Engineer: A tryptophan sits on a helix among acidic side chains at this site on the target, a FeoA-like domain-containing ferrous iron transporter protein from Sutterellaceae.

The target sequence is: MSETFTLDKAAIGNELEVVGVHAEGAPEDWEIWLEEIGFTAGEPCVVLQKAALGGDPIAVRIGVSTFALRLVEARCIEVRRRD

The starting antibody Fv is: VH: DVQLQESGPSLVKPSQTLSLTCSVTGDSVTSNRRSWIRKFPGNRLEYMGFVRSSGSIYYNPSLKSRISITRDTSKNQYYLDLNSVTTEDTATYYCANRGDAYWGQGTLVTVSA VL: DIVLTQSPATLSVTPGNSVSLSCRASQSVLQKLHWYQQKSHESPRLLIKYALLRESGIPSRFSGSGSGTDFTLSINSVETEDFGMYFCQQGEGELRTFGGGTKLEIK

Analyst: All structures and outcomes here are computed and have not been tested experimentally. Numbering runs sequentially along each chain. Binder residues carry VH or VL, while bare ones, like that tryptophan, W33, are the target's.

Engineer: We begin with VL E92->Y in CDR-L3. The glutamate forms a salt bridge with R70 and lies near the like-charged E73. What happens to complex formation?

Analyst: It is predicted to be disfavoured, so the parent stays. No reliable pose emerges, probably because tyrosine cannot supply the charge that pairs with R70.

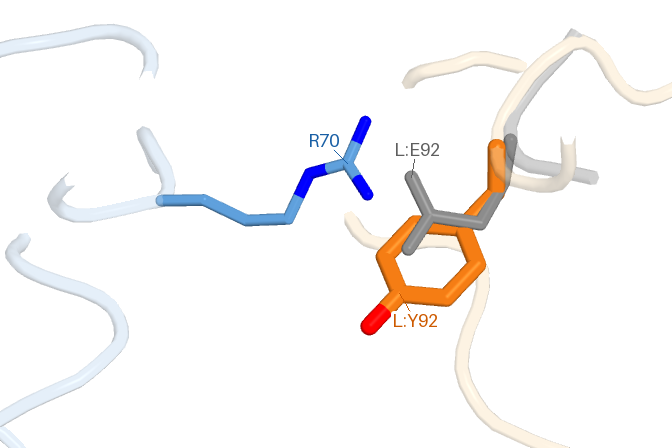
VL E92->Y beside R70, with the old side chain gray, the new one orange and the target blue. Only one of the repeated predictions is pictured each time, with dashes for its possible hydrogen bonds; only those that persist from model to model count as bonds in the text.

Engineer: Next are VH G99->N in CDR-H3 and VL L52->V in CDR-L2. The glycine has no steady contact, and the leucine grazes F67. Would swapping them in improve our hit?

Analyst: Yes, a predicted improvement, and this becomes the parent. VH N99 brushes D29 and W33, while VL V52 packs against F67. The compact valine may fit that ring better, but either mutation could be responsible.

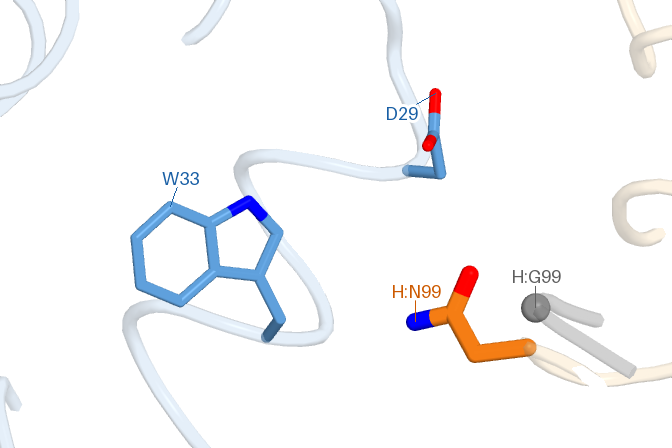
VH G99->N with D29 and W33.

Engineer: VH S53 in CDR-H2 rests against E28 and makes a backbone hydrogen bond with it. Does VH S53->Y make a better or worse binder?

Analyst: A worse one, by prediction, and it is dropped. The complex has no dependable pose. A rigid aromatic ring may be hard to accommodate so near E28.

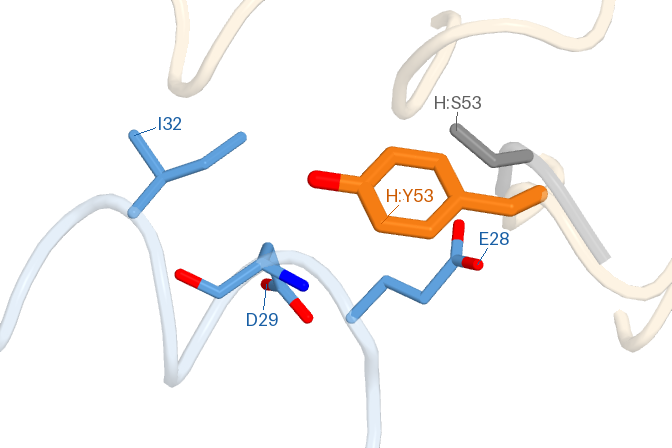
VH S53->Y with E28, D29 and I32.

Engineer: Is VL E92->D, at the salt bridge to R70, better, worse or the same as the parent?

Analyst: Better in the model, and it is kept. Aspartate retains the bridge, though it lies near E73 and VL K32 now approaches the like-charged R70. Given the tyrosine result, this position seems to want an acid, perhaps better placed on a shorter side chain.

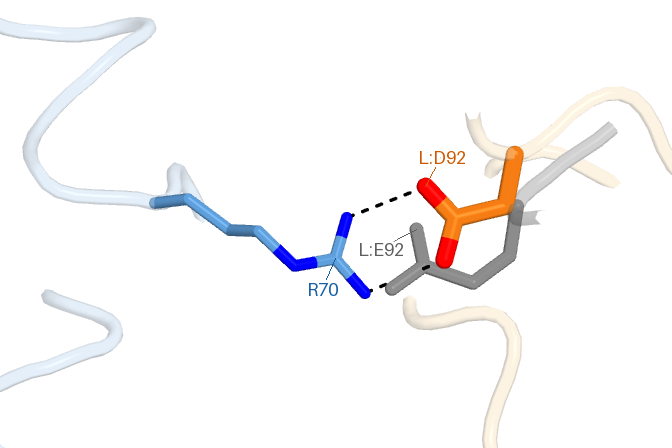
VL E92->D with R70.

Engineer: Now VH N32->H in CDR-H1 with VL L95->P in CDR-L3. The asparagine grazes I32, and the leucine has no steady partner. Is this variant worse at binding?

Analyst: Yes, it is predicted to be worse, so the parent stands. Histidine still grazes I32 and proline makes no steady contact. The salt bridge to D29 passes from VH R52 to VL R96, which doesn't clearly explain the decline.

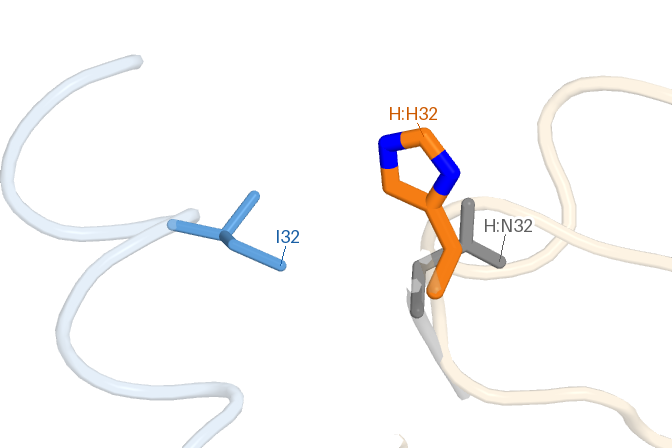
VH N32->H with I32.

Engineer: In CDR-L1, VL L30 leans on R70. VL K32 lies against W33, near R70, and bridges to E73. Are VL L30->V and VL K32->L bad news?

Analyst: Yes, predicted binding suffers badly, and both are discarded. No convincing pose remains. Leucine cannot pair with E73 and valine has less reach toward R70, so either loss may matter.

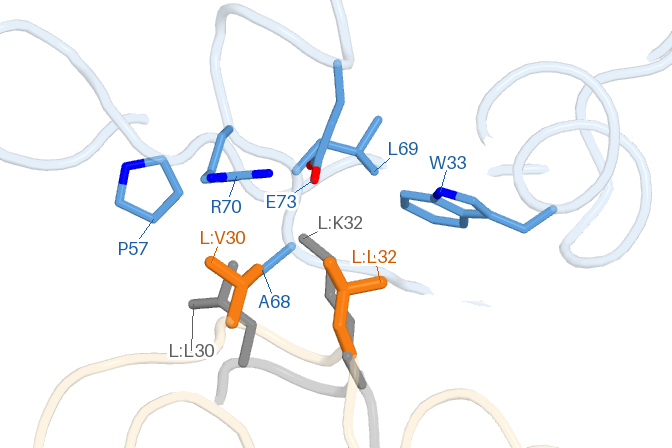
VL L30->V and VL K32->L with W33, A68, R70 and E73.

Engineer: Take VL L30->Q with VL Q31->E. The leucine packs against R70, while the glutamine hydrogen-bonds to the backbone of T66 and A68 and touches F67. How does complex formation respond?

Analyst: It is predicted to be strongly disfavoured, with no settled pose, and we keep the parent. Glutamate lacks the amide that can donate hydrogen bonds to the strand, a plausible cause, though the leucine's nonpolar packing is given up too.

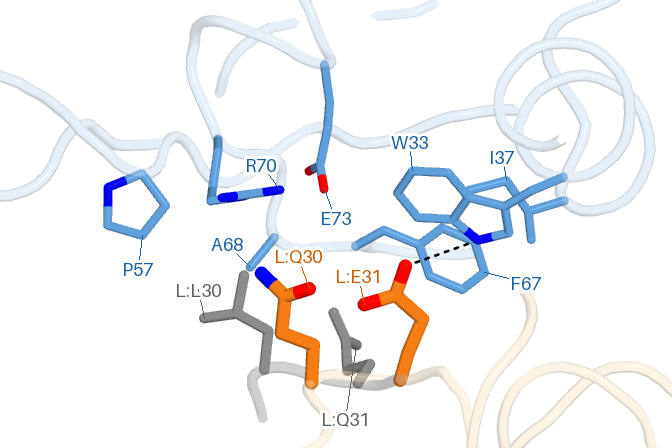
VL L30->Q and VL Q31->E with F67, A68 and R70.

Engineer: VH R52 contacts P27 and E28 and bridges to D29, and VH S53 has its backbone bond to E28. Would VH R52->P with VH S53->I improve our hit?

Analyst: No, a large predicted setback, so neither stays. The model finds no trustworthy pose. Proline removes a positive charge beside two acids and may distort CDR-H2, while isoleucine's share is unknown.

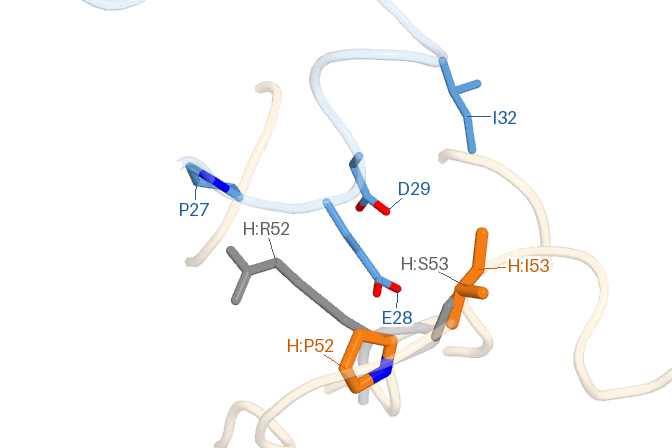
VH R52->P and VH S53->I with P27, E28 and D29.

Engineer: Then VH S53->R, at that same E28 contact, with VH R98->F in CDR-H3, where the arginine only skims E36. A better or worse binder?

Analyst: Neither. It is predicted to be comparable, and the parent is retained. VH R53 keeps the backbone bond and reaches I32, VH F98 packs against D29 and I32, and VH N99 gains a hydrogen bond to E36. A long, flexible residue can evidently fit at VH 53, although gains and losses may cancel.

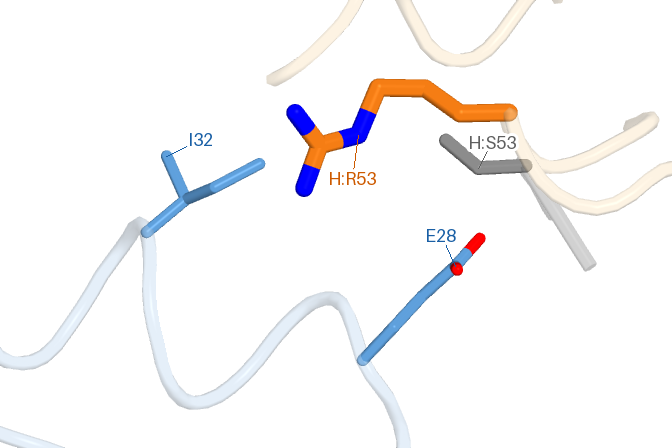
VH S53->R with E28 and I32.

Engineer: VH N32 grazes I32, and the framework residue VL K49 bridges to E36. How do VH N32->G and VL K49->R together compare with the parent?

Analyst: Far worse in the prediction, and they are left behind. No firm pose appears although the charge is preserved. Arginine's broader head may fit poorly, or glycine may loosen CDR-H1.

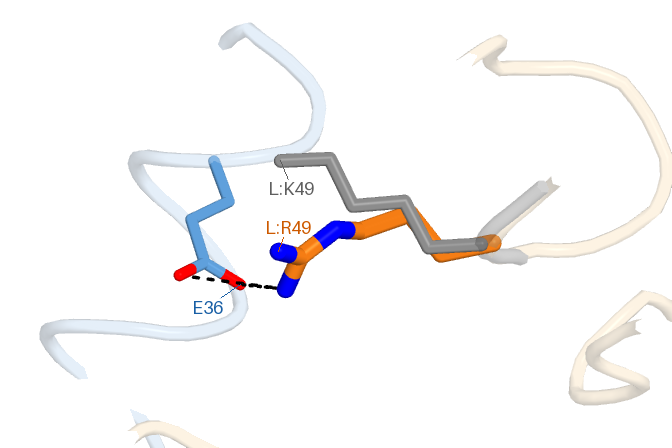
VL K49->R with E36.

Engineer: VL S28 in CDR-L1 has no steady target contact. Is VL S28->I worse at binding?

Analyst: Yes, worse as modelled, so serine stays. Isoleucine finds no steady partner either, and the contacts leave the result unexplained.

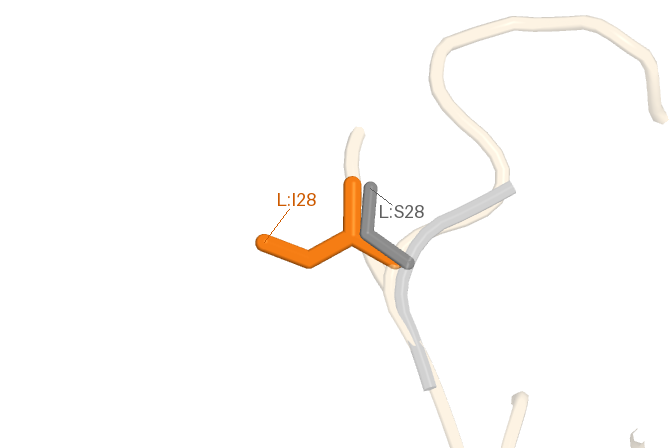
VL S28->I, with no target residue close enough to draw.

Engineer: VH I57 in CDR-H2 also lacks a steady contact. Is VH I57->T bad news?

Analyst: No, the prediction is neutral, and the parent is unchanged. Threonine stays off the target. VH R52 loses its bridge to D29 and VH S54 its hydrogen bonds to E28, suggesting that those contacts are dispensable.

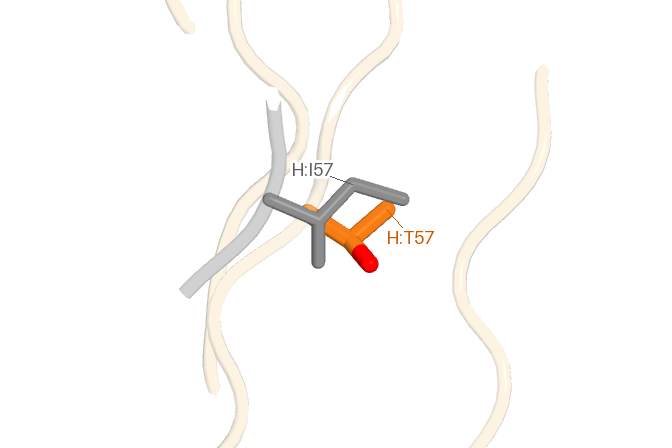
VH I57->T, with no target residue within drawing range.

Engineer: VH S54 hydrogen-bonds to E28, and VL L53 in CDR-L2 packs against I37 and F67. What do VH S54->D and VL L53->I do to complex formation?

Analyst: It is predicted to be heavily disfavoured, and the pair is rejected. There is no reliable pose. Aspartate could repel E28, and isoleucine's branching near the backbone could spoil the hydrophobic fit.

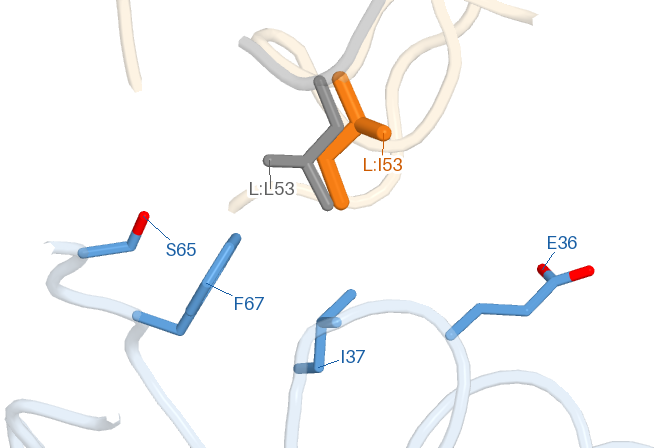
VL L53->I with E36, I37, S65 and F67.

Engineer: Would VL K49->S alone, at the bridge to E36, improve our hit?

Analyst: No, a major predicted setback, so lysine stays. No credible pose survives. Serine is short and uncharged, and since the arginine variant also fares badly, lysine's shape may matter along with its charge.

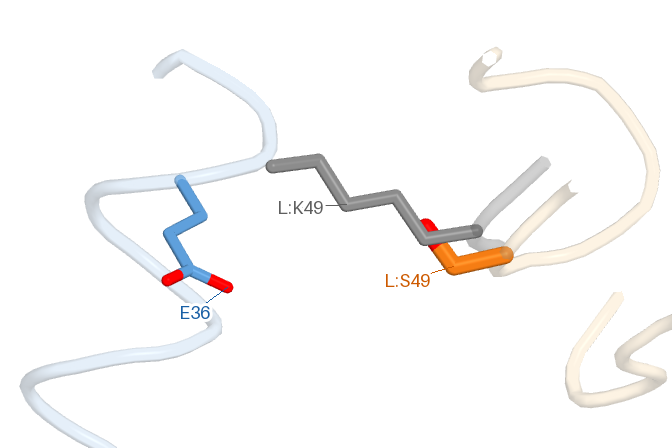
VL K49->S with E36.

Engineer: VL G91 in CDR-L3 has no steady contact. Does VL G91->L give a better or worse binder?

Analyst: A better one by prediction, and it becomes the parent. Leucine has no steady contact itself, but VH R33 now packs against D29 and VL R96 bridges to it. VH R52 loses its D29 bridge and VH S54 a hydrogen bond to E28. The leucine may act indirectly, by shaping the loop.

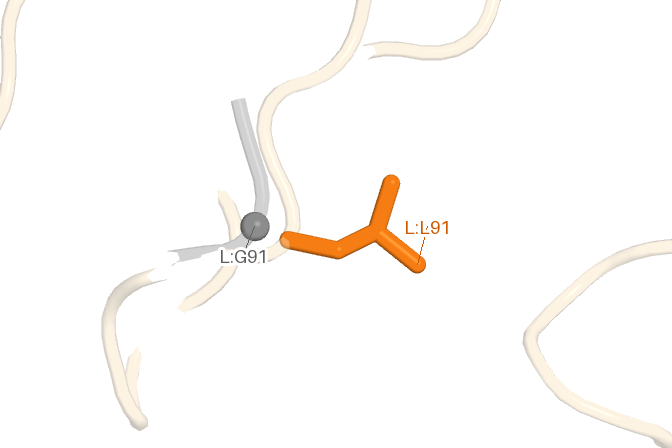
VL G91->L, with no target residue near enough to show.

Engineer: Now VH I57->T with VL L95->P, where neither old residue steadily touches the target. Better, worse or the same?

Analyst: Better, the model says, and both are carried forward. Neither gains a contact. Proline might stiffen CDR-L3, but the parent has changed since each was last tried, so neither gets the credit.

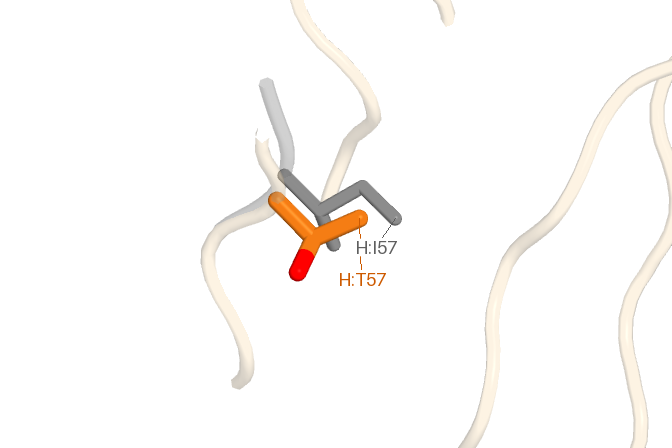
VH I57->T, with no target residue close enough to appear.

Engineer: VL L30 packs against A68 and R70, and VL L53 against I37 and F67. Is VL L30->F with VL L53->D worse at binding?

Analyst: Yes, far worse as predicted, and both leucines stay. No dependable pose forms. A charge against a hydrophobic patch is probably costly, and phenylalanine may crowd the strand.

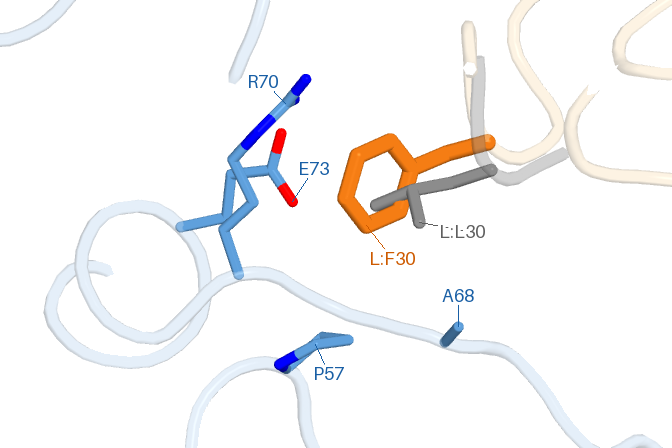
VL L30->F with P57, A68, R70 and E73.

Engineer: VH N32 lightly touches E28 and I32, while VH A101 in CDR-H3 has no steady contact. Are VH N32->H and VH A101->S bad news?

Analyst: No, good news: predicted binding rises, and both are kept. Histidine makes the same light contacts, serine makes none, and VH R52 stops packing against E28. None of that explains the gain.

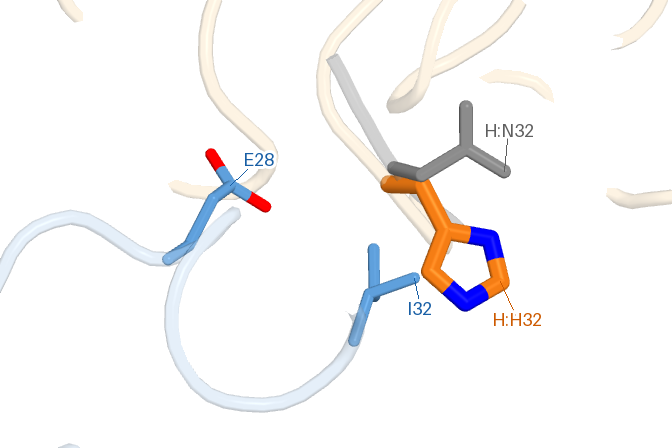
VH N32->H with E28 and I32.

Engineer: Which design is best overall?

Analyst: The one from that last round, predicted to be far better than the start, with a confidently modelled interface. It carries VH N32->H, VH I57->T, VH G99->N, VH A101->S, VL L52->V, VL G91->L, VL E92->D and VL L95->P.

Its sequence is: VH: DVQLQESGPSLVKPSQTLSLTCSVTGDSVTSHRRSWIRKFPGNRLEYMGFVRSSGSTYYNPSLKSRISITRDTSKNQYYLDLNSVTTEDTATYYCANRNDSYWGQGTLVTVSA VL: DIVLTQSPATLSVTPGNSVSLSCRASQSVLQKLHWYQQKSHESPRLLIKYAVLRESGIPSRFSGSGSGTDFTLSINSVETEDFGMYFCQQLDGEPRTFGGGTKLEIK

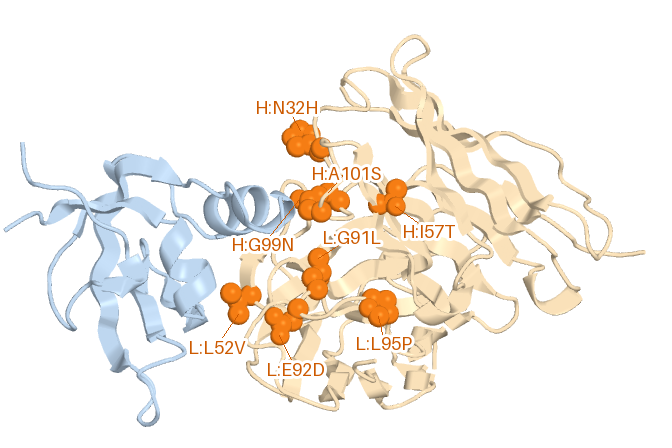
The whole final complex, target pale blue and binder pale orange, with side chains that differ from the start as orange spheres.

Engineer: So what does this target want from a binder?

Analyst: The predictions favour matched charges around a hydrophobic centre. VL K49 pairs with E36, VL K32 with E73, and the short acid VL D92 with R70. VH R33 and VL R96 meet D29, while VH S53 hydrogen-bonds to E28 and VH R98 packs against I32.

In the centre, they favour aromatic VL Y50 against W33 and I37, with aliphatic VL V52 and VL L53 on F67. Along the strand, VL Q31 offers an amide to the backbone of T66 and A68, and VL L30 covers A68 and R70.

They argue against removing the charge at VL 49 or VL 92, and against tyrosine at VH 53. Variants altering VL 30, 31, 32 or 53 all fare badly in the model, though only paired mutations are tried there. Positions off the interface, such as VL 91 and VL 28, can shift predicted binding either way.